# A nanobody against a Sinorhizobium NUDIX hydrolase domain

The starting design is a 115-residue nanobody that lies across a helix and neighbouring loops of a NUDIX hydrolase domain-containing protein from Sinorhizobium. All structures and binding outcomes here are computational estimates, and none has been measured.

Target: MSPDAQKVLIYATWRGSLLVFDEPDFPEIELQVPGGTIEPGESPEGAARREFFEETGLTLPDTATQFATRDFRYGKGDREICHRRHYFHVALEGEQRQT

Starting design: QVQLQESGGGLVQAGGSLRLSCAVSGIIFSEYPMYWYRQAPGKQRELVAIIKTDGKGIYADSAKGRFTISRDNTKNTVYLQMDNLKPEDTAVYYCNADDESRQYWGQGTQVTVSS

Folding the sequences together gives this model.
């Protein structure tokens, strides 16, 4: 069964700390990891590279690996929406910067 | 069967310009984003620019305002126009494509910026 959207999430760590962002225009939203919707023509890995680059300015290292895929289902009106999330992890080392 | 072939590198003085090209075969070019990476001696490979299928470019901070990524879907070619080059831009530049199954890399083209 095909999902309504596919998304990537990137859990990047440096010395045990997780890279997160707030949403200053929507302060009620809690801190988020880099991520977003997979676009036409992208693999999950390609989307992870793009979203990480857009949001952090950093190159996602080749050591990044997808560690999970989960389908999330929720109601919207009388319809069920399915989002497929692809979860990536990478340990940042060396000269990489988190900002 | 997918092939990426970079060209346009060379030696240029600081402040000069180069236009890199990457010819792509073996995929439906218009359906995929394209990437330019670079790697300087002793450094990790870094992403310089992405061009999306709709033609929108996304740039590293070091490239904004100086580099322009573009694509020509009729020639299956992606370009990187590099203006106001600096010695720190010296690197091998790689073209990269990612279809839904694997990544493809070119052989790279050397850019050397002298003072």
């Amino acid at each position: 069964m095909s999902p309504d959207a596919q998304k990537v999430l990137i859990y990047a760590t440096w010395r045990g700390s997780l890279l997160v962002f707030d949403e200053p225009d929507f302060p009620e939203i809690e801190l988020q990891v880099p991520g977003g919707t997979i676009e036409p023509g992208e693999s999950p890995e390609g989307a992870a590279r793009r979203e990480f680059f857009e949001e952090t300015g950093l190159t996602l290292p080749d050591t990044a690996t997808q560690f999970a895929t989960r389908d999330f289902r929720y109601g919207k009106g009388d319809r069920e929406i399915c989002h497929r999330r692809h979860y990536f992890h990478v340990a940042l080392e060396g000269e990489q910067r988190q900002t | 069967q997918v092939q990426l072939q970079e060209s346009g590198g060379g030696l240029v003085q600081a402040g000069g310009s180069l236009r890199l090209s990457c010819a792509v075969s073996g995929i439906i070019f218009s359906e995929y984003p394209m990437y330019w990476y670079r790697q300087a001696p002793g450094k990790q490979r870094e992403l310089v620019a992405i061009i999306k299928t709709d033609g929108k470019g996304i740039y590293a901070d070091s490239a904004k305002g100086r580099f322009t990524i573009s694509r020509d879907n009729t020639k299956n070619t992606v370009y990187l126009q590099m203006d106001n080059l600096k010695p720190e831009d010296t690197a091998v530049y790689y073209c990269n494509a990612d279809d839904e199954s694997r990544q493809y890399w070119g052989q790279g083209t050397q850019v050397t910026v002298s003072s």

Numbering is sequential along each chain, with no antibody scheme applied. The binder's Tyr35, Tyr37, Asn96, Asp98 and Gln103 surround target Arg49, while its Leu47, Ile50, Ile58 and Ala60 cover target Phe53. Each step is compared with the reference, the best design so far.

## Step 1: E31D/I50L/K52E

In CDR1, Glu31 grazes target Pro40 and Gly41. In CDR2, Ile50 rests on target Arg50 and Phe53, and Lys52 forms a salt bridge with target Glu39.

The variant is predicted to bind far worse, with no reliable placement. Glu52 may repel Glu39, though the swaps cannot be separated.

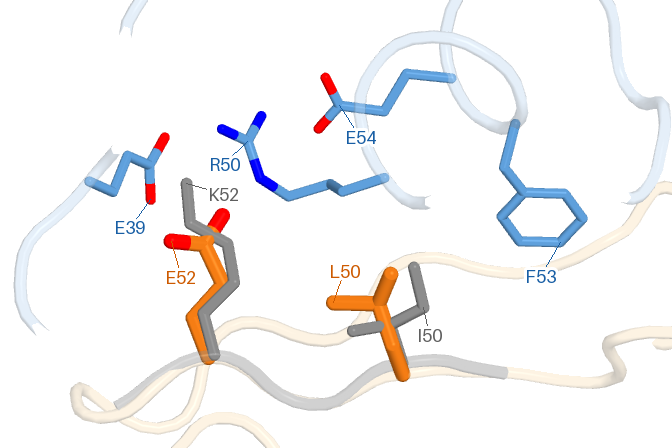
I50L/K52E overlaid on the earlier pose near target Glu39, Arg50 and Phe53, with old side chains gray, new ones orange and target residues blue. The close-ups each come from a single predicted structure, whose polar contacts are dashed; a bond that most other predictions lack is treated as absent in the text.

## Step 2: Y32F/Y35G

In CDR1, Tyr32 lies against target Gly41 and Tyr35 against target Arg49.

Predicted affinity stands far below the reference's, and the pose is uncertain. Removing the ring beside Arg49 plausibly costs more than removing a hydroxyl at 32.

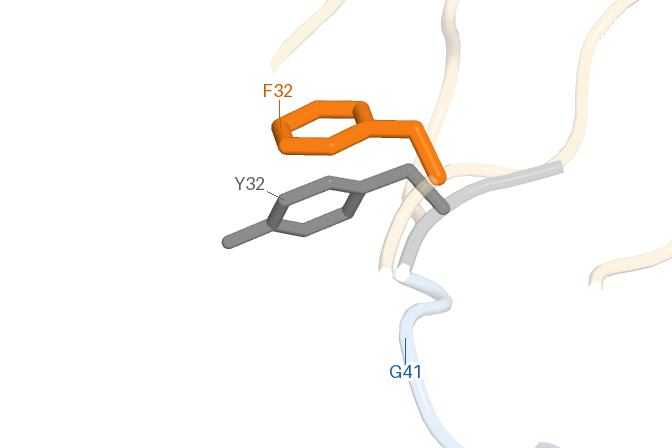
Y32F overlaid on the earlier pose beside target Gly41.

## Step 3: I58H

Ile58 in CDR2 touches target Arg50, Phe53 and Glu54.

With I58H, the modelled binder appears to hold much less tightly and finds no dependable position. A polar, flat imidazole probably substitutes poorly for branched hydrocarbon against Phe53.

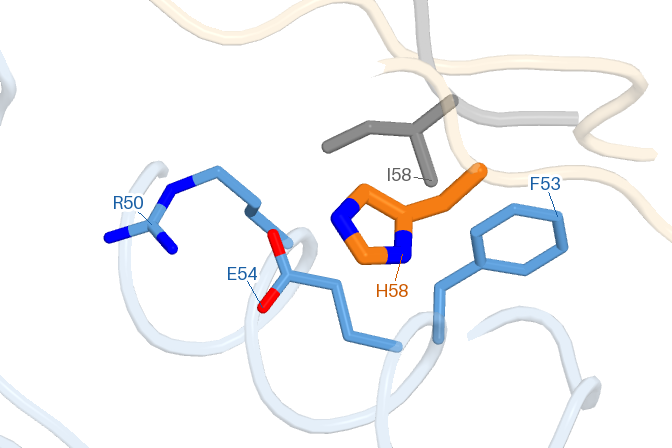
I58H beside target Arg50, Phe53 and Glu54.

## Step 4: K52Y

This swap replaces only the lysine paired with target Glu39.

The computed outcome is a large loss, without a trustworthy pose. Tyrosine is neutral and bulky, so the missing salt bridge or crowding could be responsible.

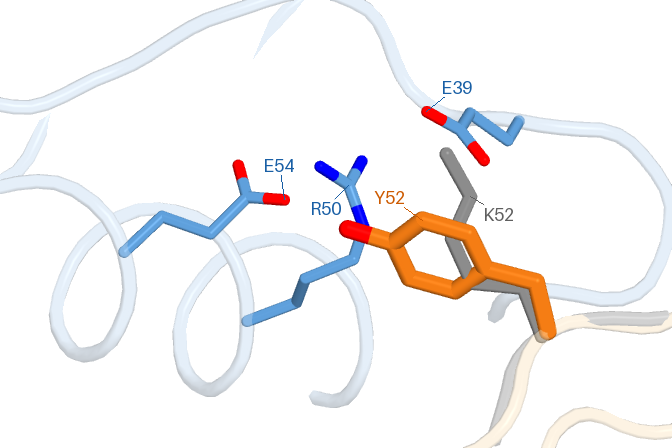
K52Y overlaid on the earlier pose near target Glu39, Arg50 and Glu54.

## Step 5: P33T/I50R

Pro33 in CDR1 skims target Gly41 and Glu42, and Ile50 meets target Arg50 and Phe53.

The binder is expected to bind far more loosely, and its placement is unresolved. Arg50 on the binder would bring positive charge up to the target's own arginines, although P33T may contribute.

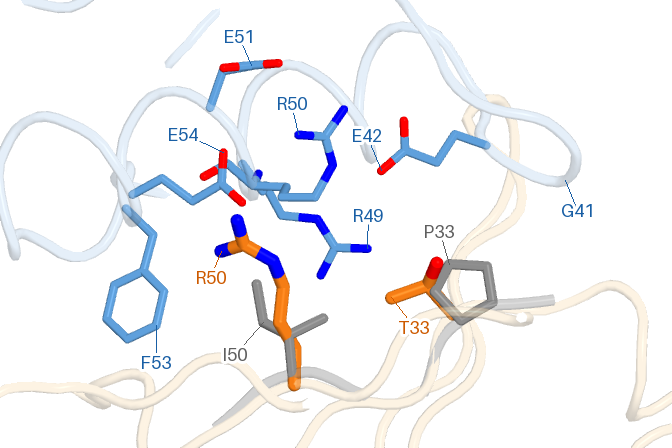
P33T/I50R overlaid on the earlier pose near target Gly41, Glu42, Arg50 and Phe53.

## Step 6: Y35H/I58F

Tyr35 flanks target Arg49, and Ile58 spans target Arg50, Phe53 and Glu54.

This variant is predicted to bind much worse, with no credible complex. As in step 3, a ring may fit badly at 58, but the smaller side chain at 35 is another candidate.

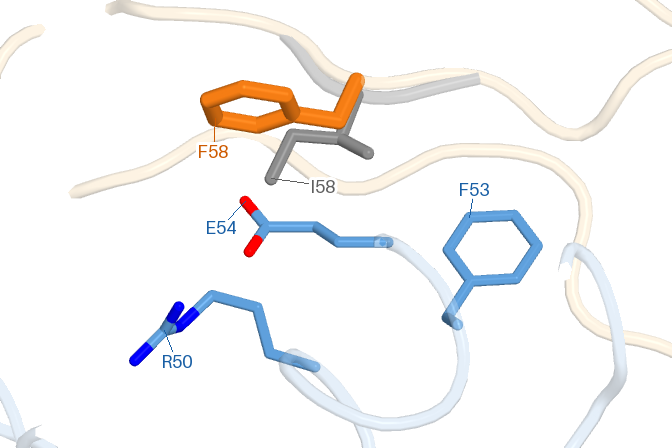
I58F overlaid on the earlier pose beside target Arg50, Phe53 and Glu54.

## Step 7: E31Q/Q103F

Glu31 sits at the rim by target Pro40 and Gly41. Gln103 in CDR3 lies along target Arg49 and hydrogen-bonds to it.

Predicted affinity rises above the reference's, and both swaps carry forward. Gln31 remains peripheral, while Phe103 covers target Glu45, Gly46 and Arg49. Binder Asp98 loses its Arg49 salt bridge and Gly46 backbone bond but gains a bond to the Ser43 backbone. Binder Pro33 settles against target Gly41, and Glu100 bonds to that glycine's backbone. Broader packing may outweigh the lost polar contacts.

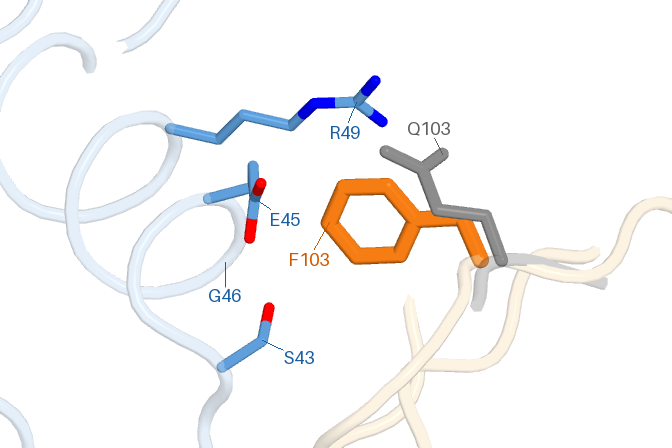
Q103F beside target Ser43, Glu45, Gly46 and Arg49.

## Step 8: D98Q/E100T/S101N

In CDR3, Asp98 hydrogen-bonds to the side chain and backbone of target Ser43, Glu100 bonds to target Gly41, and Ser101 brushes Ser43.

The binder appears far weaker in the prediction and has no settled pose. Changing both acids probably disrupts its hold on this target loop.

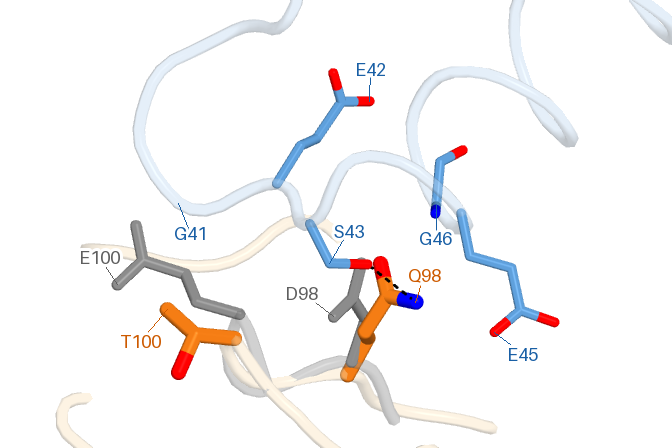
D98Q/E100T near target Gly41, Glu42 and Ser43.

## Step 9: D98A

Here only Asp98, the partner of target Ser43, changes.

The predicted result is a large loss, with no reliable docking. Alanine's side chain cannot hydrogen-bond, which suggests that the short carboxylate anchors CDR3.

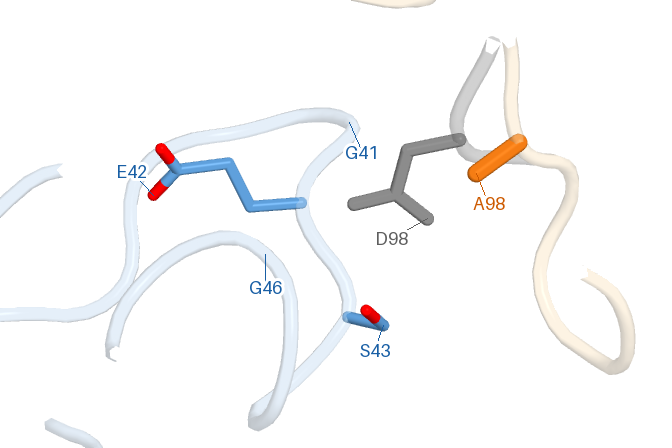
D98A overlaid on the earlier pose near target Ser43 and Gly46.

## Step 10: F103Q

Phe103, lying over target Glu45, Gly46 and Arg49, reverts to glutamine while Gln31 stays.

The binder is expected to bind more loosely. Gln103 hydrogen-bonds to Glu45 and Arg49, binder Tyr35 bonds to the Gly46 backbone, and Asp98 regains its salt bridge. However, the contacts that Pro33, Asp98 and Glu100 gained in step 7 disappear. This isolates Phe103 as helpful in this background and shows that added polar contacts need not improve a design.

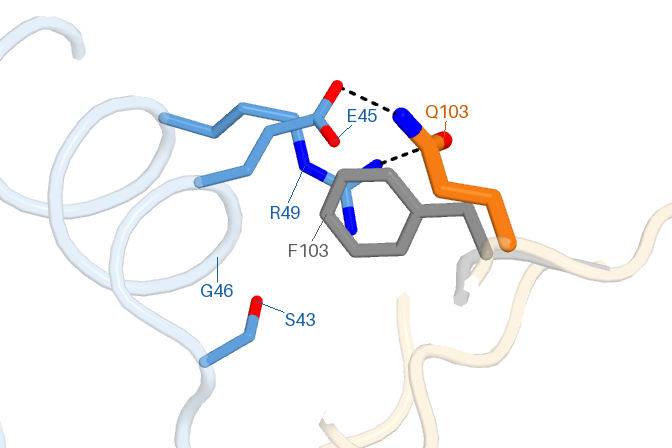
F103Q beside target Ser43, Glu45, Gly46 and Arg49.

## Step 11: Y35G/D98N/E100L

In this reference, Tyr35 only grazes target Gly46, while Asp98 and Glu100 bond to target Ser43 and Gly41.

The variant is predicted to bind far worse and cannot be placed with confidence. Asparagine keeps aspartate's shape without its charge, but the other swaps prevent a verdict on charge alone.

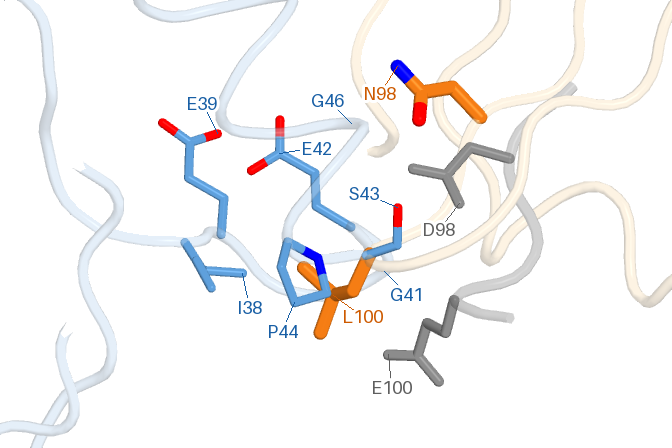
D98N/E100L overlaid on the earlier pose near target Gly41, Glu42 and Ser43.

## Step 12: Y32G/S101E

Tyr32 leans on target Gly41, and Ser101 lightly touches target Ser43.

Computed affinity falls below the reference's. Gly32 and Glu101 make only faint contact. Binder Pro33 shifts from Gly41 to Glu42, Glu100 loses its Gly41 bond, and Lys52 nears the like-charged target Arg50. Thinner coverage of Gly41 or an added acid on this acidic surface may explain the loss.

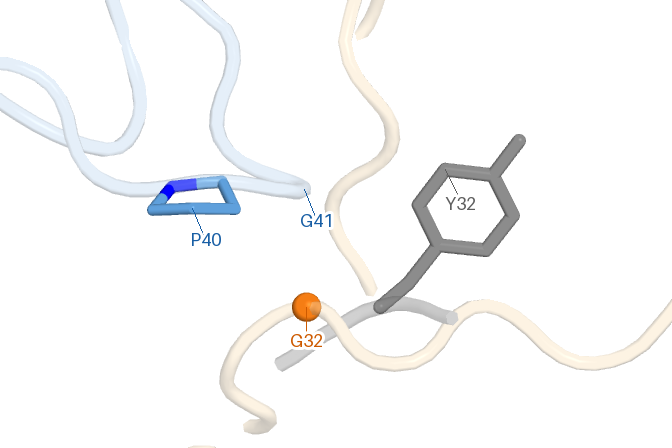
Y32G beside target Pro40 and Gly41.

## Step 13: R102L/F103Q

Arg102 in CDR3 has no lasting target contact, while Phe103 covers target Glu45, Gly46 and Arg49.

The modelled binder appears to hold far less tightly, with no convincing pose. The drop exceeds that of F103Q alone, implicating R102L for reasons the contacts do not explain.

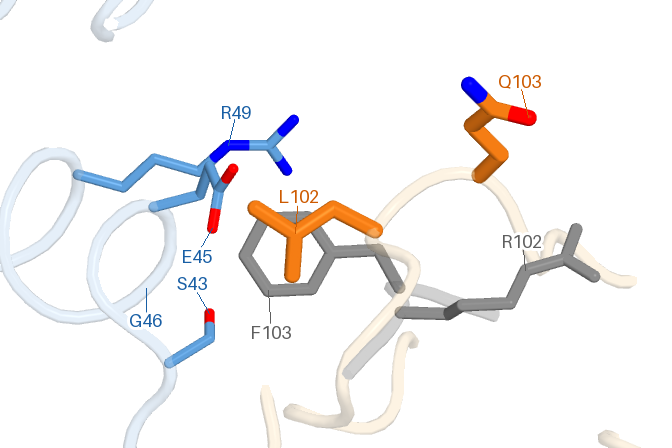
R102L/F103Q overlaid on the earlier pose near target Glu45, Gly46 and Arg49.

## Step 14: Y32K/P33Y/F103Q

Tyr32 and Pro33 both rest on target Gly41, and Phe103 lies against the helix at target Arg49.

The predicted outcome is an improvement, and all three swaps enter the reference. Tyr33 hydrogen-bonds to target Glu39 and covers Gly41 and Glu42, Lys32 just reaches Gly41, and Gln103 bonds to Arg49. Binder Ser101 gains a bond to target Glu45, although Glu100 leaves Gly41 and Lys52 approaches target Arg50.

Since F103Q alone was unfavorable, the CDR1 pair probably drives the gain. Tyr33 has the clearer contacts, but Lys32 may also suit the acidic loop.

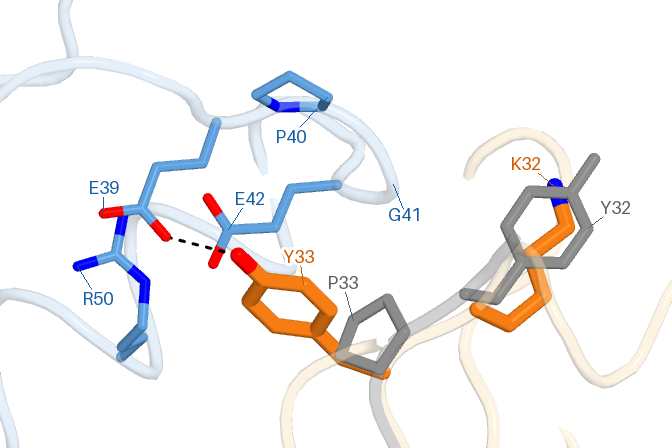
Y32K/P33Y beside target Glu39, Gly41, Glu42 and Arg50.

## Step 15: S101G

Ser101 now hydrogen-bonds to target Glu45.

After S101G, the binder is predicted to bind tighter, and the swap is kept. Gly101 only skims target Ser43 and Glu45, so contacts do not explain the gain. Glycine may let CDR3 turn with less strain.

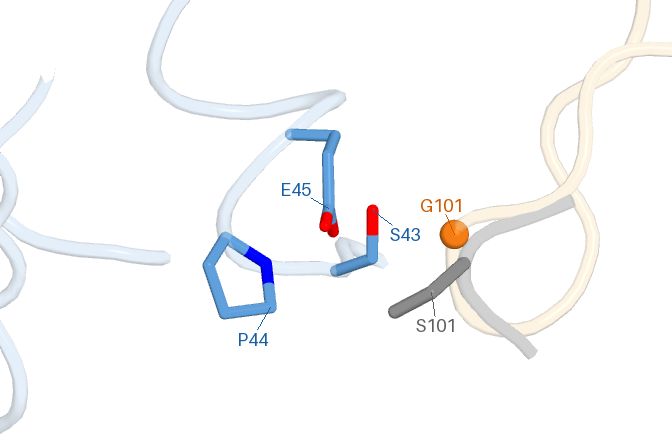
S101G beside target Ser43, Pro44 and Glu45.

## Step 16: Y35F/G101N

Tyr35 lies against target Arg49, and Gly101 passes close to target Ser43 and Glu45.

The variant is predicted to bind far worse, with an undetermined pose. Either the missing hydroxyl at 35 or the added bulk at 101 could be responsible.

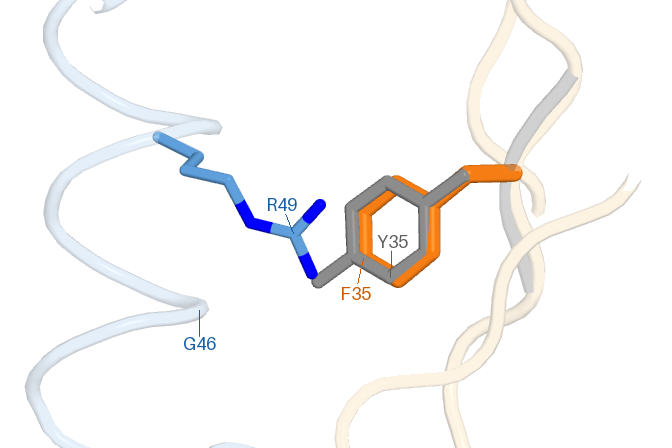
Y35F overlaid on the earlier pose beside target Gly46 and Arg49.

## The resulting design

The best design comes from step 15 and carries E31Q/Y32K/P33Y/S101G. It is predicted to bind far better than the start, with moderate confidence in its interface.

Final design: QVQLQESGGGLVQAGGSLRLSCAVSGIIFSQKYMYWYRQAPGKQRELVAIIKTDGKGIYADSAKGRFTISRDNTKNTVYLQMDNLKPEDTAVYYCNADDEGRQYWGQGTQVTVSS

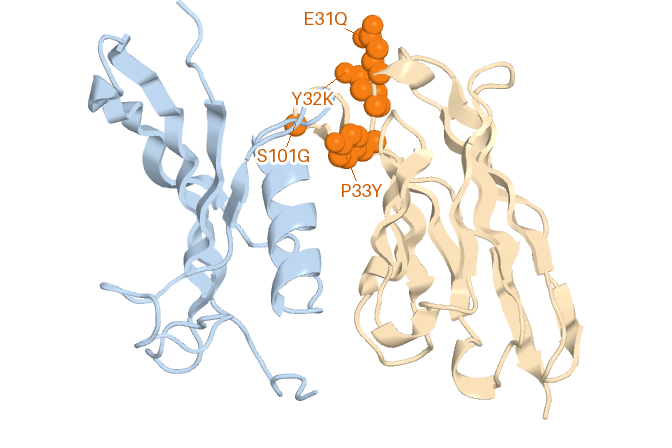
The final complex, with the target pale blue, the binder pale orange and side chains that differ from the start as orange spheres.

## What this target wants

The predictions favor a hydrophobic patch over target Phe53, formed by binder Leu47, Ile50, Ile58 and Ala60. Around target Arg49, they favor Tyr35 with hydrogen bonds from Tyr37, Asn96 and Gln103. Phenylalanine outperforms glutamine at 103 in an earlier background but is untested with the final CDR1. Tyr37, Leu47, Ala60 and Asn96 are never varied, so their roles rest on contacts alone.

Along the target's loop, the predictions favor Lys52 and Tyr33 facing Glu39, Asp98 facing Ser43, and glycine at 101. Single swaps argue against histidine at 58, tyrosine at 52 and alanine at 98. Combined swaps suggest, less firmly, avoiding an acid at 52 and leaving Tyr35, Ile50 and Arg102 unchanged.